The target is a DUF1330 domain-containing protein from Microbulbifer.

Target sequence: MIYLFMHAEVEDFNRWQEILTDFKPILNQMGATKTSIYQEIGSPNNITVIHEFPSKEKAEAFVNSSELHKARKKAGVIGAPRVWFTEKL

Starting nanobody, numbered sequentially along the chain: QVQLVESGGGLVQPGGSLRLSCVDSRSIVSKSSVNWYRQAPGKERELVAALLDVGIIYYADSVKGRFTISRDNAKNTVYLQMRDLKPEDTAVYYCNLRRSRNGEDSPWGQGTQVTVSS

Co-folded model of the target and the binder:
Amino acid sequence: MIYLFMHAEVEDFNRWQEILTDFKPILNQMGATKTSIYQEIGSPNNITVIHEFPSKEKAEAFVNSSELHKARKKAGVIGAPRVWFTEKL
Amino acid sequence: QVQLVESGGGLVQPGGSLRLSCVDSRSIVSKSSVNWYRQAPGKERELVAALLDVGIIYYADSVKGRFTISRDNAKNTVYLQMRDLKPEDTAVYYCNLRRSRNGEDSPWGQGTQVTVSS
Repeated sequence: MIYLFMHAEVEDFNRWQEILTDFKPILNQMGATKTSIYQEIGSPNNITVIHEFPSKEKAEAFVNSSELHKARKKAGVIGAPRVWFTEKL
Repeated sequence: QVQLVESGGGLVQPGGSLRLSCVDSRSIVSKSSVNWYRQAPGKERELVAALLDVGIIYYADSVKGRFTISRDNAKNTVYLQMRDLKPEDTAVYYCNLRRSRNGEDSPWGQGTQVTVSS
């Protein structure tokens, strides 16, 4: 199980959350098995997301997908998000 | 209560075309994200196409280049145009409206059967 971490600042959390919710069927079809969302206390527009994938290959395909790039722009993600792949110990 | 109504399915030869329609009398299609799923016998339901409210379009690899999702806001209807149909496209097709934040999944409609057979 690969855990894909993504951190970004967004222009508006509510808009970002709406678009993530709408994107979830696409995310699941690309292989995500679970998504966890964390909002920074005191900075509600600073968001960390953890997606679980069955393989690094699927997580990489998702990160590089045109659908995700379009979704980030529509969701008001500011700048380039920080993205990294992890394993659970 | 009335939910999503899918229509336009049928029996078609390989290489043929069908256009599926999705209508929900209670929802404004132009303000919703729309997903087309299919389920073949013995298989899990899979997403084949999506049209998000913000204009993002997705197609599954198995149908890319052959299927086109669109909406007609004047008729409050979403379409799935299927071309170059193959036997592996045989399934019941469902549409699903997804709206933001409140987290309620739209109930599934009855679907529309597509059968591709020589």

All structures and binding changes here are computed predictions, not measurements.

What is the effect of changing the binder's Ser33 to Thr, Asn35 to Gln and Arg98 to Asp?

Result: Strongly negative, by prediction. In the starting design, our template for now, Ser33 in CDR1 hydrogen bonds to target Asp22, while Asn35 and CDR3's Arg98 rest against target Pro25. The variant has no reliable docked structure. An extra acid near the target's Asp22 may be unwelcome, but no single replacement can be blamed.

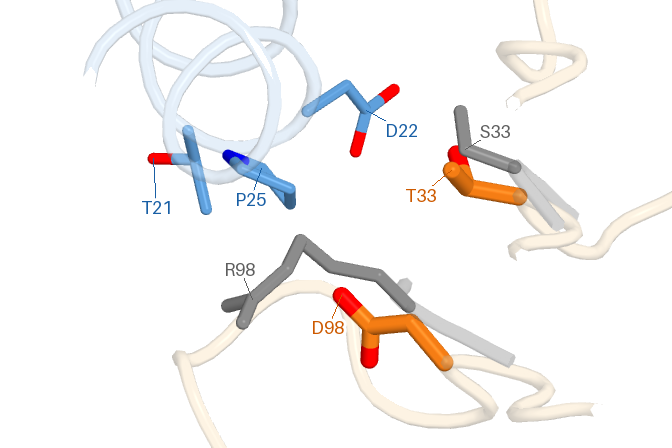
Arg98 to Asp and Ser33 to Thr near target Thr21, Asp22 and Pro25, with old side chains gray, new ones orange and target residues blue. In every panel, a dashed line is a polar contact in that particular model; the text follows the consensus of the predictions, so the two can differ.

Would Tyr58 to Asn, in CDR2, hurt the binder's grip?

Result: Yes, it is predicted to weaken binding. The tyrosine lies across target Ile26, Gln29, Met30 and Glu67. Asparagine gains a hydrogen bond to Glu67 but reaches neither Gln29 nor Met30, and the binder's Leu47 and Ile56 lose some contacts too. A small amide seems a poor substitute for a broad ring on this partly hydrophobic patch.

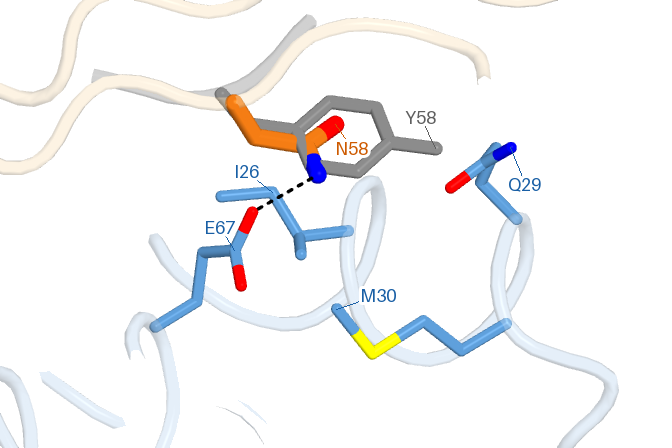
Tyr58 to Asn beside target Ile26, Gln29, Met30 and Glu67.

Say we put Arg101 to Leu into CDR3. Gain, loss or no real change?

Result: A predicted loss. Arginine forms a salt bridge with target Glu18, whereas leucine leans on target Thr21. That nonpolar contact apparently cannot make up for this template's only salt bridge to the target.

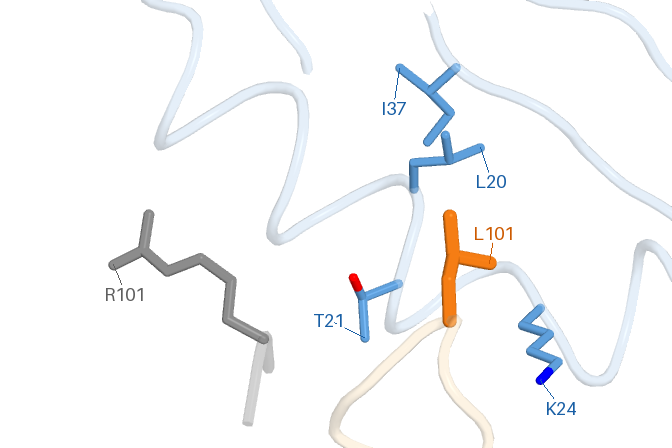
Arg101 to Leu near target Leu20, Thr21, Lys24 and Ile37, with the old binder laid onto the new pose.

Should the combination of Ile56 to Glu, Arg98 to Phe and Ser100 to Phe be avoided?

Result: Yes, predicted binding drops sharply. In the template, CDR2's Ile56 sits against target Lys70, Ala71 and Lys74, Arg98 meets target Pro25, and CDR3's Ser100 grazes target Glu18 and Asp22. The variant finds no convincing pose. Bulky rings may crowd the target helix, or glutamate may spoil a nonpolar contact.

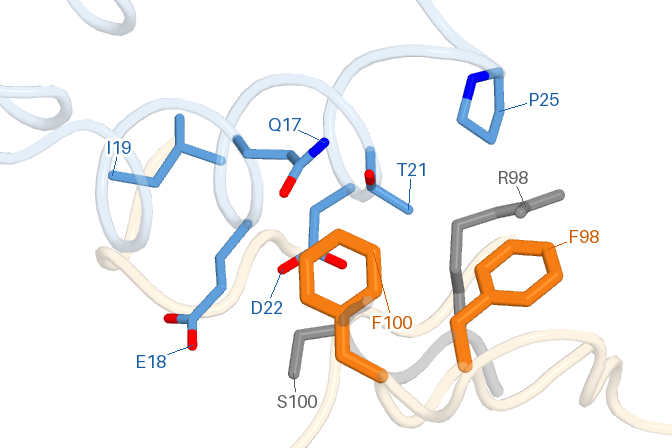
Ser100 to Phe and Arg98 to Phe laid onto the earlier pose, near target Glu18, Thr21, Asp22 and Pro25.

If the binder carried Asp53 to Lys in CDR2, would binding get stronger?

Result: Yes, it is predicted to get stronger. The aspartate only brushes target Asp22, an acid facing an acid. Lysine reaches target Glu18 and forms a salt bridge, so the charge reversal probably swaps repulsion for attraction. This design becomes the template.

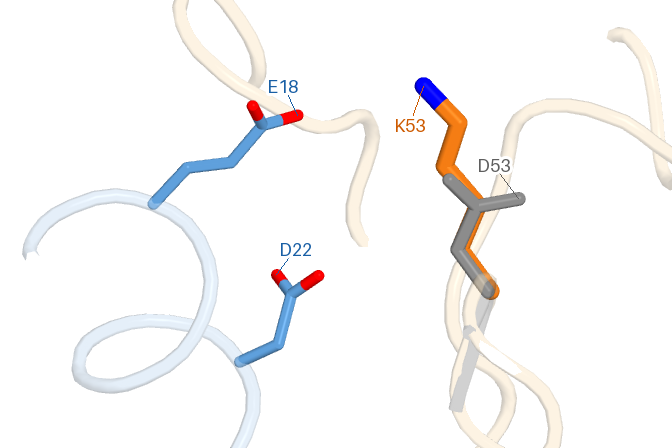
Asp53 to Lys with target Glu18 and Asp22.

What does Asn35 to Glu do to binding?

Result: The predicted effect is negative. Both side chains touch target Pro25, but the binder's Ser33 loses its packing against target Asp22, and Arg98 slides from target Thr21 and Asp22 to Pro25. A negative charge may fit badly beside a nonpolar proline, about one helical turn from an aspartate.

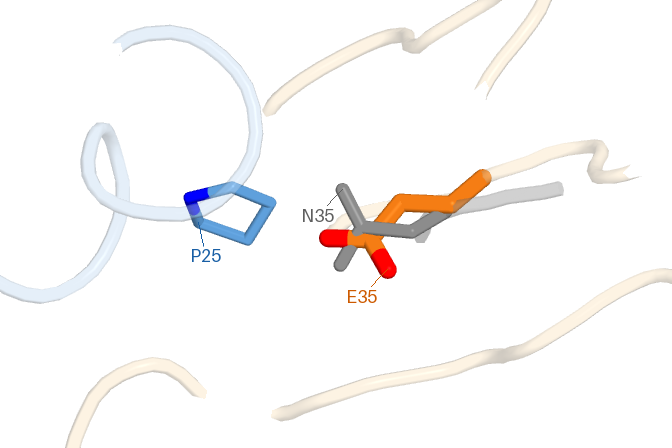
Asn35 to Glu against target Pro25.

Would Ile56 to Val loosen the binder's hold?

Result: No, predicted binding holds about steady. The shorter valine keeps target Lys70 and Ala71, gives up Lys74 and picks up Glu67. Either branched hydrophobic residue seems able to lie along this helix. The template keeps Ile56.

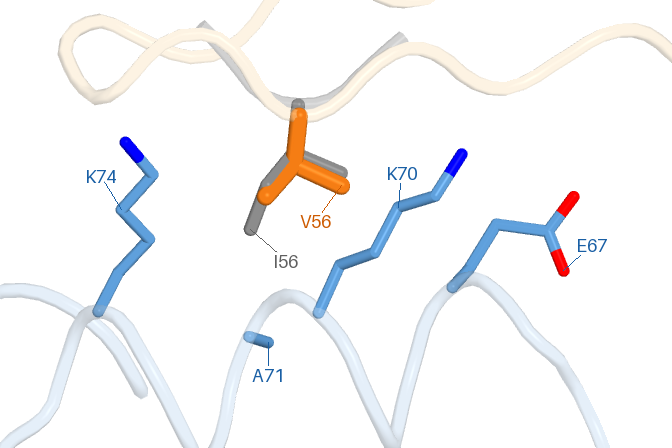
Ile56 to Val beside target Glu67, Lys70, Ala71 and Lys74.

Suppose we change Asn35 to Phe. Gain, loss or neither?

Result: No real change is predicted. Phenylalanine rests on target Pro25 just as asparagine does, and binder Arg98 shifts to touch that proline and hydrogen bond to the backbone of target Thr21. Since a large ring is tolerated, glutamate's trouble here is more likely charge than size. Asn35 stays.

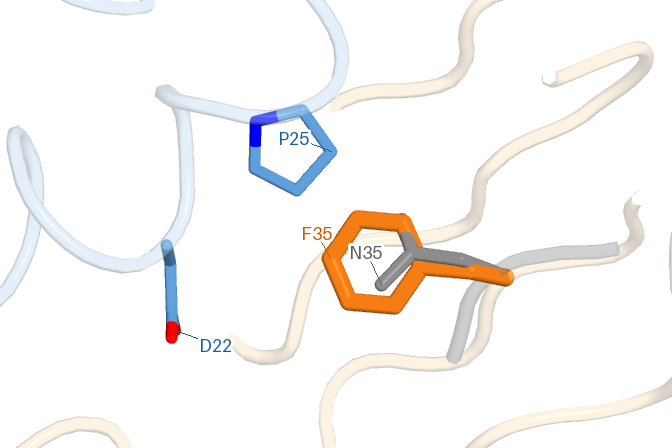
Asn35 to Phe near target Asp22 and Pro25.

Is Ile28 to Ser, in CDR1, one to avoid?

Result: Not necessarily; it is computed to be neutral. Neither residue makes lasting contact with the target. Binder Arg98 again moves toward target Pro25 and the Thr21 backbone, with no evident benefit. The template is unchanged.

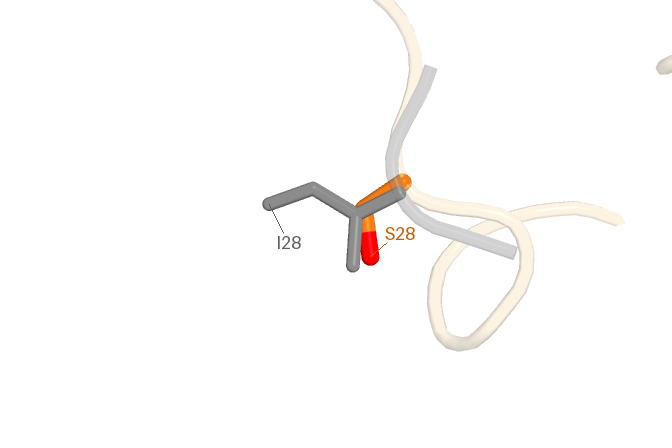
Ile28 to Ser, with no target residue close enough to draw.

With Asn35 to Val, Leu52 to His and Val54 to Arg, would binding strengthen?

Result: No, it is predicted to weaken greatly, and no dependable pose emerges. Besides Asn35's contact with target Pro25, this alters two hydrophobic CDR2 contacts: Leu52 on target Asp22, Phe23 and Ile26, and Val54 on target Ile19 and Lys74. Polar or charged groups plausibly suit that greasy surface poorly, though the three effects cannot be separated.

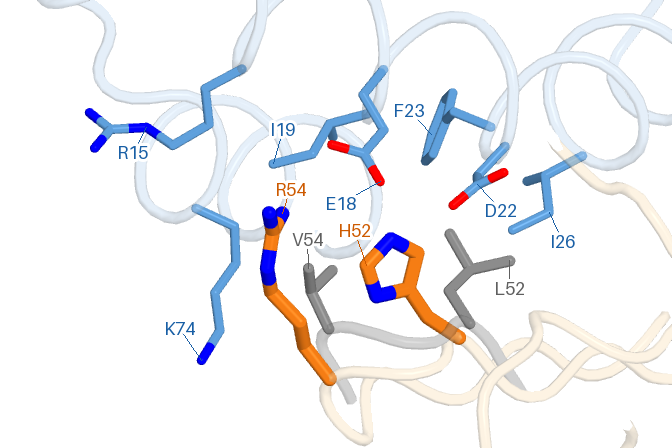
Leu52 to His and Val54 to Arg laid onto the earlier pose, near target Ile19, Asp22, Phe23, Ile26 and Lys74.

What is the effect of Tyr58 to Phe?

Result: Neutral, as modelled. Phenylalanine covers the same target residues as tyrosine: Ile26, Gln29, Met30 and Glu67. Taken with the asparagine design, this suggests that the ring does the work and the hydroxyl is dispensable. Tyr58 remains in the template.

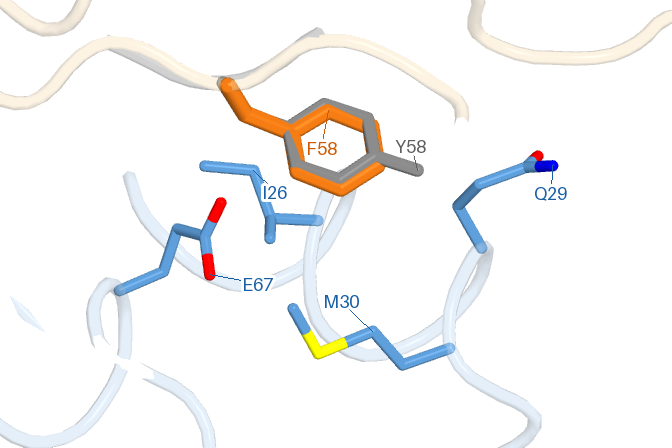
Tyr58 to Phe against target Ile26, Gln29, Met30 and Glu67.

Would Ser33 to Thr on its own hurt the grip?

Result: No, binding is expected to stay about level. Threonine also has a hydroxyl, and it preserves both the hydrogen bond and the packing with target Asp22. Binder Arg98 adds a salt bridge to that aspartate without a clear payoff, so Ser33 stays. Threonine now looks an unlikely sole cause of the first design's decline.

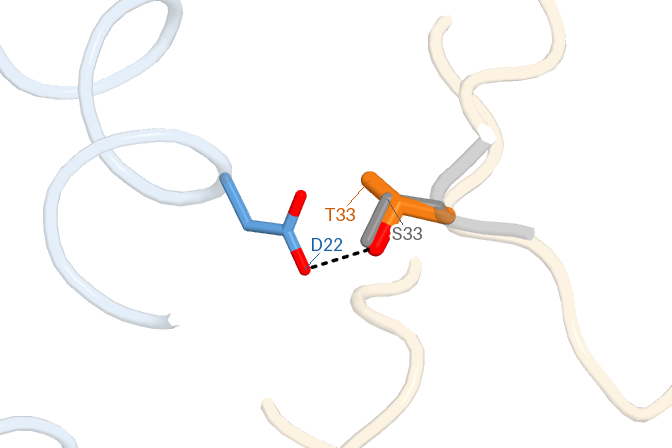
Ser33 to Thr with target Asp22.

Say we combine Val29 to Ala, Ile57 to Ala and Ser106 to Gly. Gain, loss or no real change?

Result: Loss, according to the prediction. Position 29 in CDR1 and position 106 in CDR3 have no stable target contact before or after, and CDR2's position 57 only skims target Glu67 either way. The contacts do not explain the drop. Trimming these side chains might leave the loops less well supported.

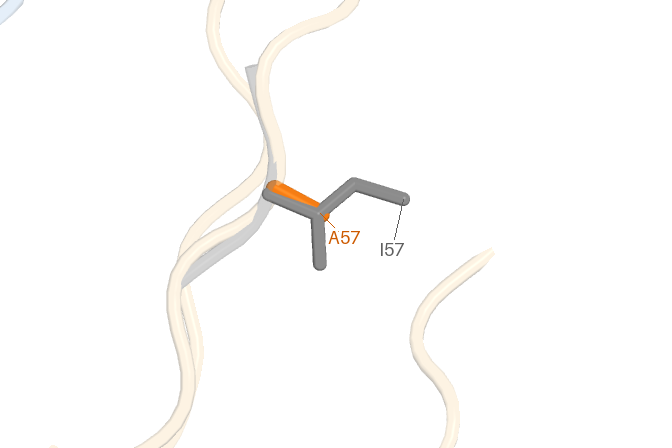
Ile57 to Ala, with no target residue within drawing range.

Should Arg101 to Thr be avoided?

Result: Not necessarily; predicted binding is about the same. In this template Arg101 no longer holds the target, and threonine does not either. Binder Lys53 now pairs with target Glu18, which may be why losing the arginine costs little here but was harmful in the starting design. Arg101 is retained.

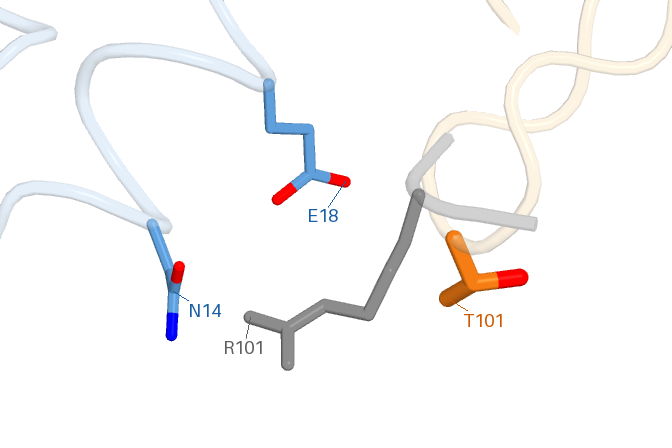
Arg101 to Thr near target Asn14 and Glu18.

If the binder carried Ser33 to Gly, would it bind more tightly?

Result: No, predicted binding becomes much weaker. Without a side chain, glycine loses the hydrogen bond to target Asp22 and hardly meets that residue. New hydrogen bonds from binder Lys53 and Arg98 do not compensate. Serine's small polar contact appears to be an anchor, although glycine's flexibility could also contribute.

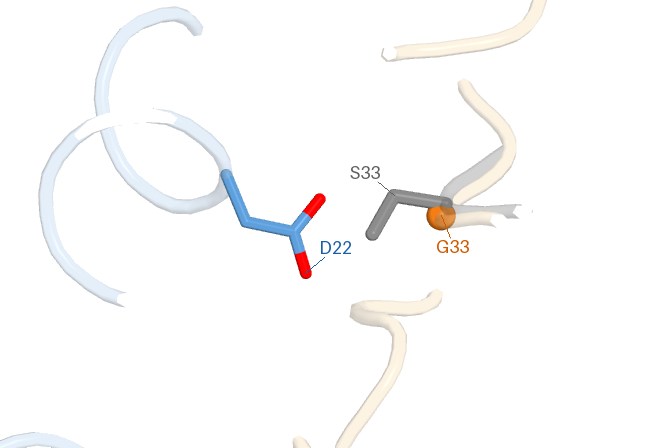
Ser33 to Gly beside target Asp22.

What is the joint effect of Leu52 to Gln, Ile57 to Leu and Arg101 to Tyr?

Result: Strongly negative in the prediction, with no trustworthy complex. In the template, Leu52 nestles against target Asp22, Phe23 and Ile26, while Ile57 and Arg101 make little or no contact. That makes the polar glutamine a natural suspect, as histidine is at the same position, but neither is tested alone.

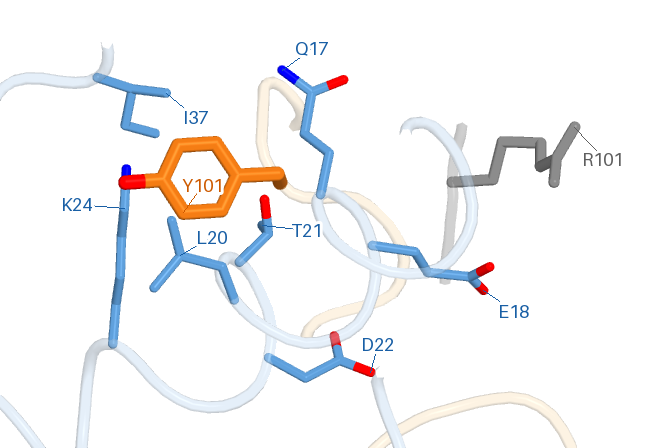
Arg101 to Tyr laid onto the earlier pose, near target Glu18, Leu20, Thr21, Asp22 and Lys24.

Would Arg99 to Asn, in CDR3, harm binding?

Result: No, it is predicted to improve it. Arginine has no persistent target contact, and asparagine comes only lightly against target Thr21 and Asp22. Neighboring Arg98 turns toward target Pro25 and the Thr21 backbone, but similar shifts occur in neutral and weaker designs, so the contacts leave the gain unexplained. The new template carries Lys53 and Asn99.

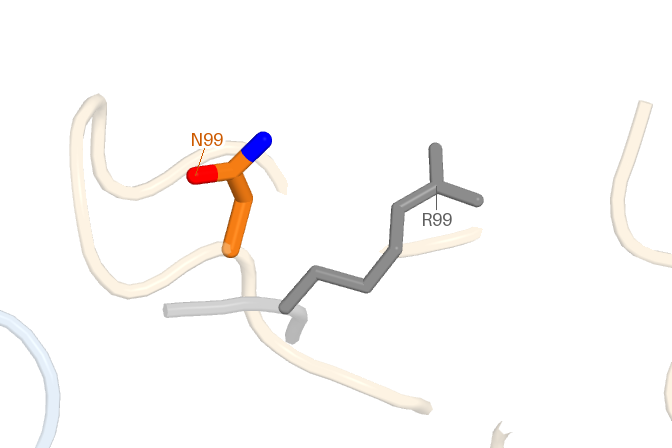
Arg99 to Asn, shown without target residues because none is close enough.

Suppose we make Ser33 to Asn, Ile56 to Leu and Ser100 to Asn. Gain, loss or neither?

Result: A computed loss. Both asparagines keep the serines' hydrogen bonds to target Asp22, and Leu56 adds target Phe23 to isoleucine's contacts. However, Asn100 lacks the packing that Ser100 has with target Glu18 in this template. The larger amides may fit less neatly around Asp22, but the cause is not isolated.

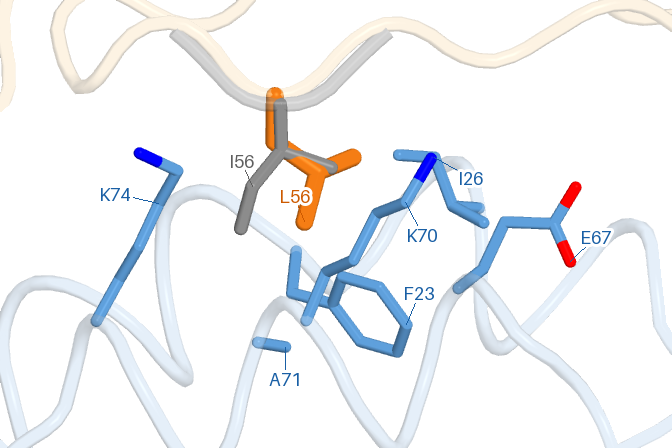
Ile56 to Leu among target Phe23, Ile26, Glu67, Lys70, Ala71 and Lys74.

Should Ile56 to Val, Ile57 to Thr and Asn102 to Thr together be avoided?

Result: No, they boost predicted binding, and this design becomes the template. Val56 keeps target Lys70 but leaves Ala71 and Lys74, position 57 still just grazes target Glu67, and CDR3's position 102 loses its faint contact with target Thr21. Binder Lys53 gains a backbone hydrogen bond to target Asp22, while Leu52 parts from target Phe23 and Ile26. These mostly lost contacts do not account for the gain. Valine alone is neutral on an earlier template, so the credit stays with the combination.

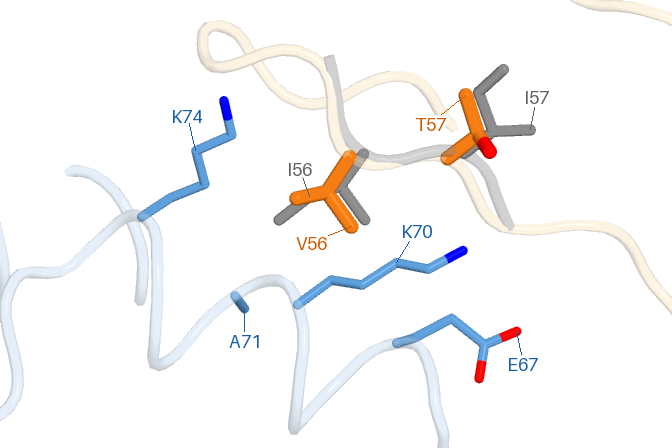
Ile56 to Val and Ile57 to Thr near target Glu67, Lys70, Ala71 and Lys74.

That design is the best overall, carrying Lys53, Val56, Thr57, Asn99 and Thr102. Its interface is confidently modelled, and it is predicted to bind far better than the starting nanobody.

Final sequence: QVQLVESGGGLVQPGGSLRLSCVDSRSIVSKSSVNWYRQAPGKERELVAALLKVGVTYYADSVKGRFTISRDNAKNTVYLQMRDLKPEDTAVYYCNLRNSRTGEDSPWGQGTQVTVSS

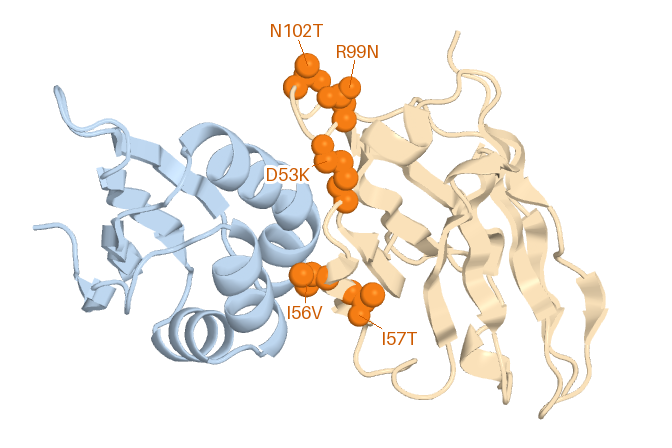
The whole final complex, with the target pale blue, the binder pale orange and side chains that differ from the start as orange spheres.

So what does this target want? At its acidic Glu18 and Asp22, the predictions favor a positive partner for the glutamate, supplied by binder Lys53, and small hydrogen bond donors for the aspartate: serine or threonine at binder position 33, and serine at 100.

Beside that patch, they favor hydrophobic cover. An aromatic ring at binder position 58 lies over target Ile26 and Glu67, with framework Leu47 and CDR2's Ala50 also meeting Ile26. Binder Val54 rests on target Ile19 and Lys74, and valine or isoleucine at 56 meets target Lys70. Target Pro25 is covered by binder Arg98 and an uncharged residue at 35. Away from the main contacts, asparagine is preferred to arginine at binder position 99.

The predictions argue against acids at binder positions 35 and 53, glycine at 33, asparagine in place of the ring at 58, and removing Arg101 while it is the only positive partner for target Glu18. Polar replacements at binder positions 52 and 54 and the loss of Arg98 also look risky, though that evidence comes only from designs with several changes.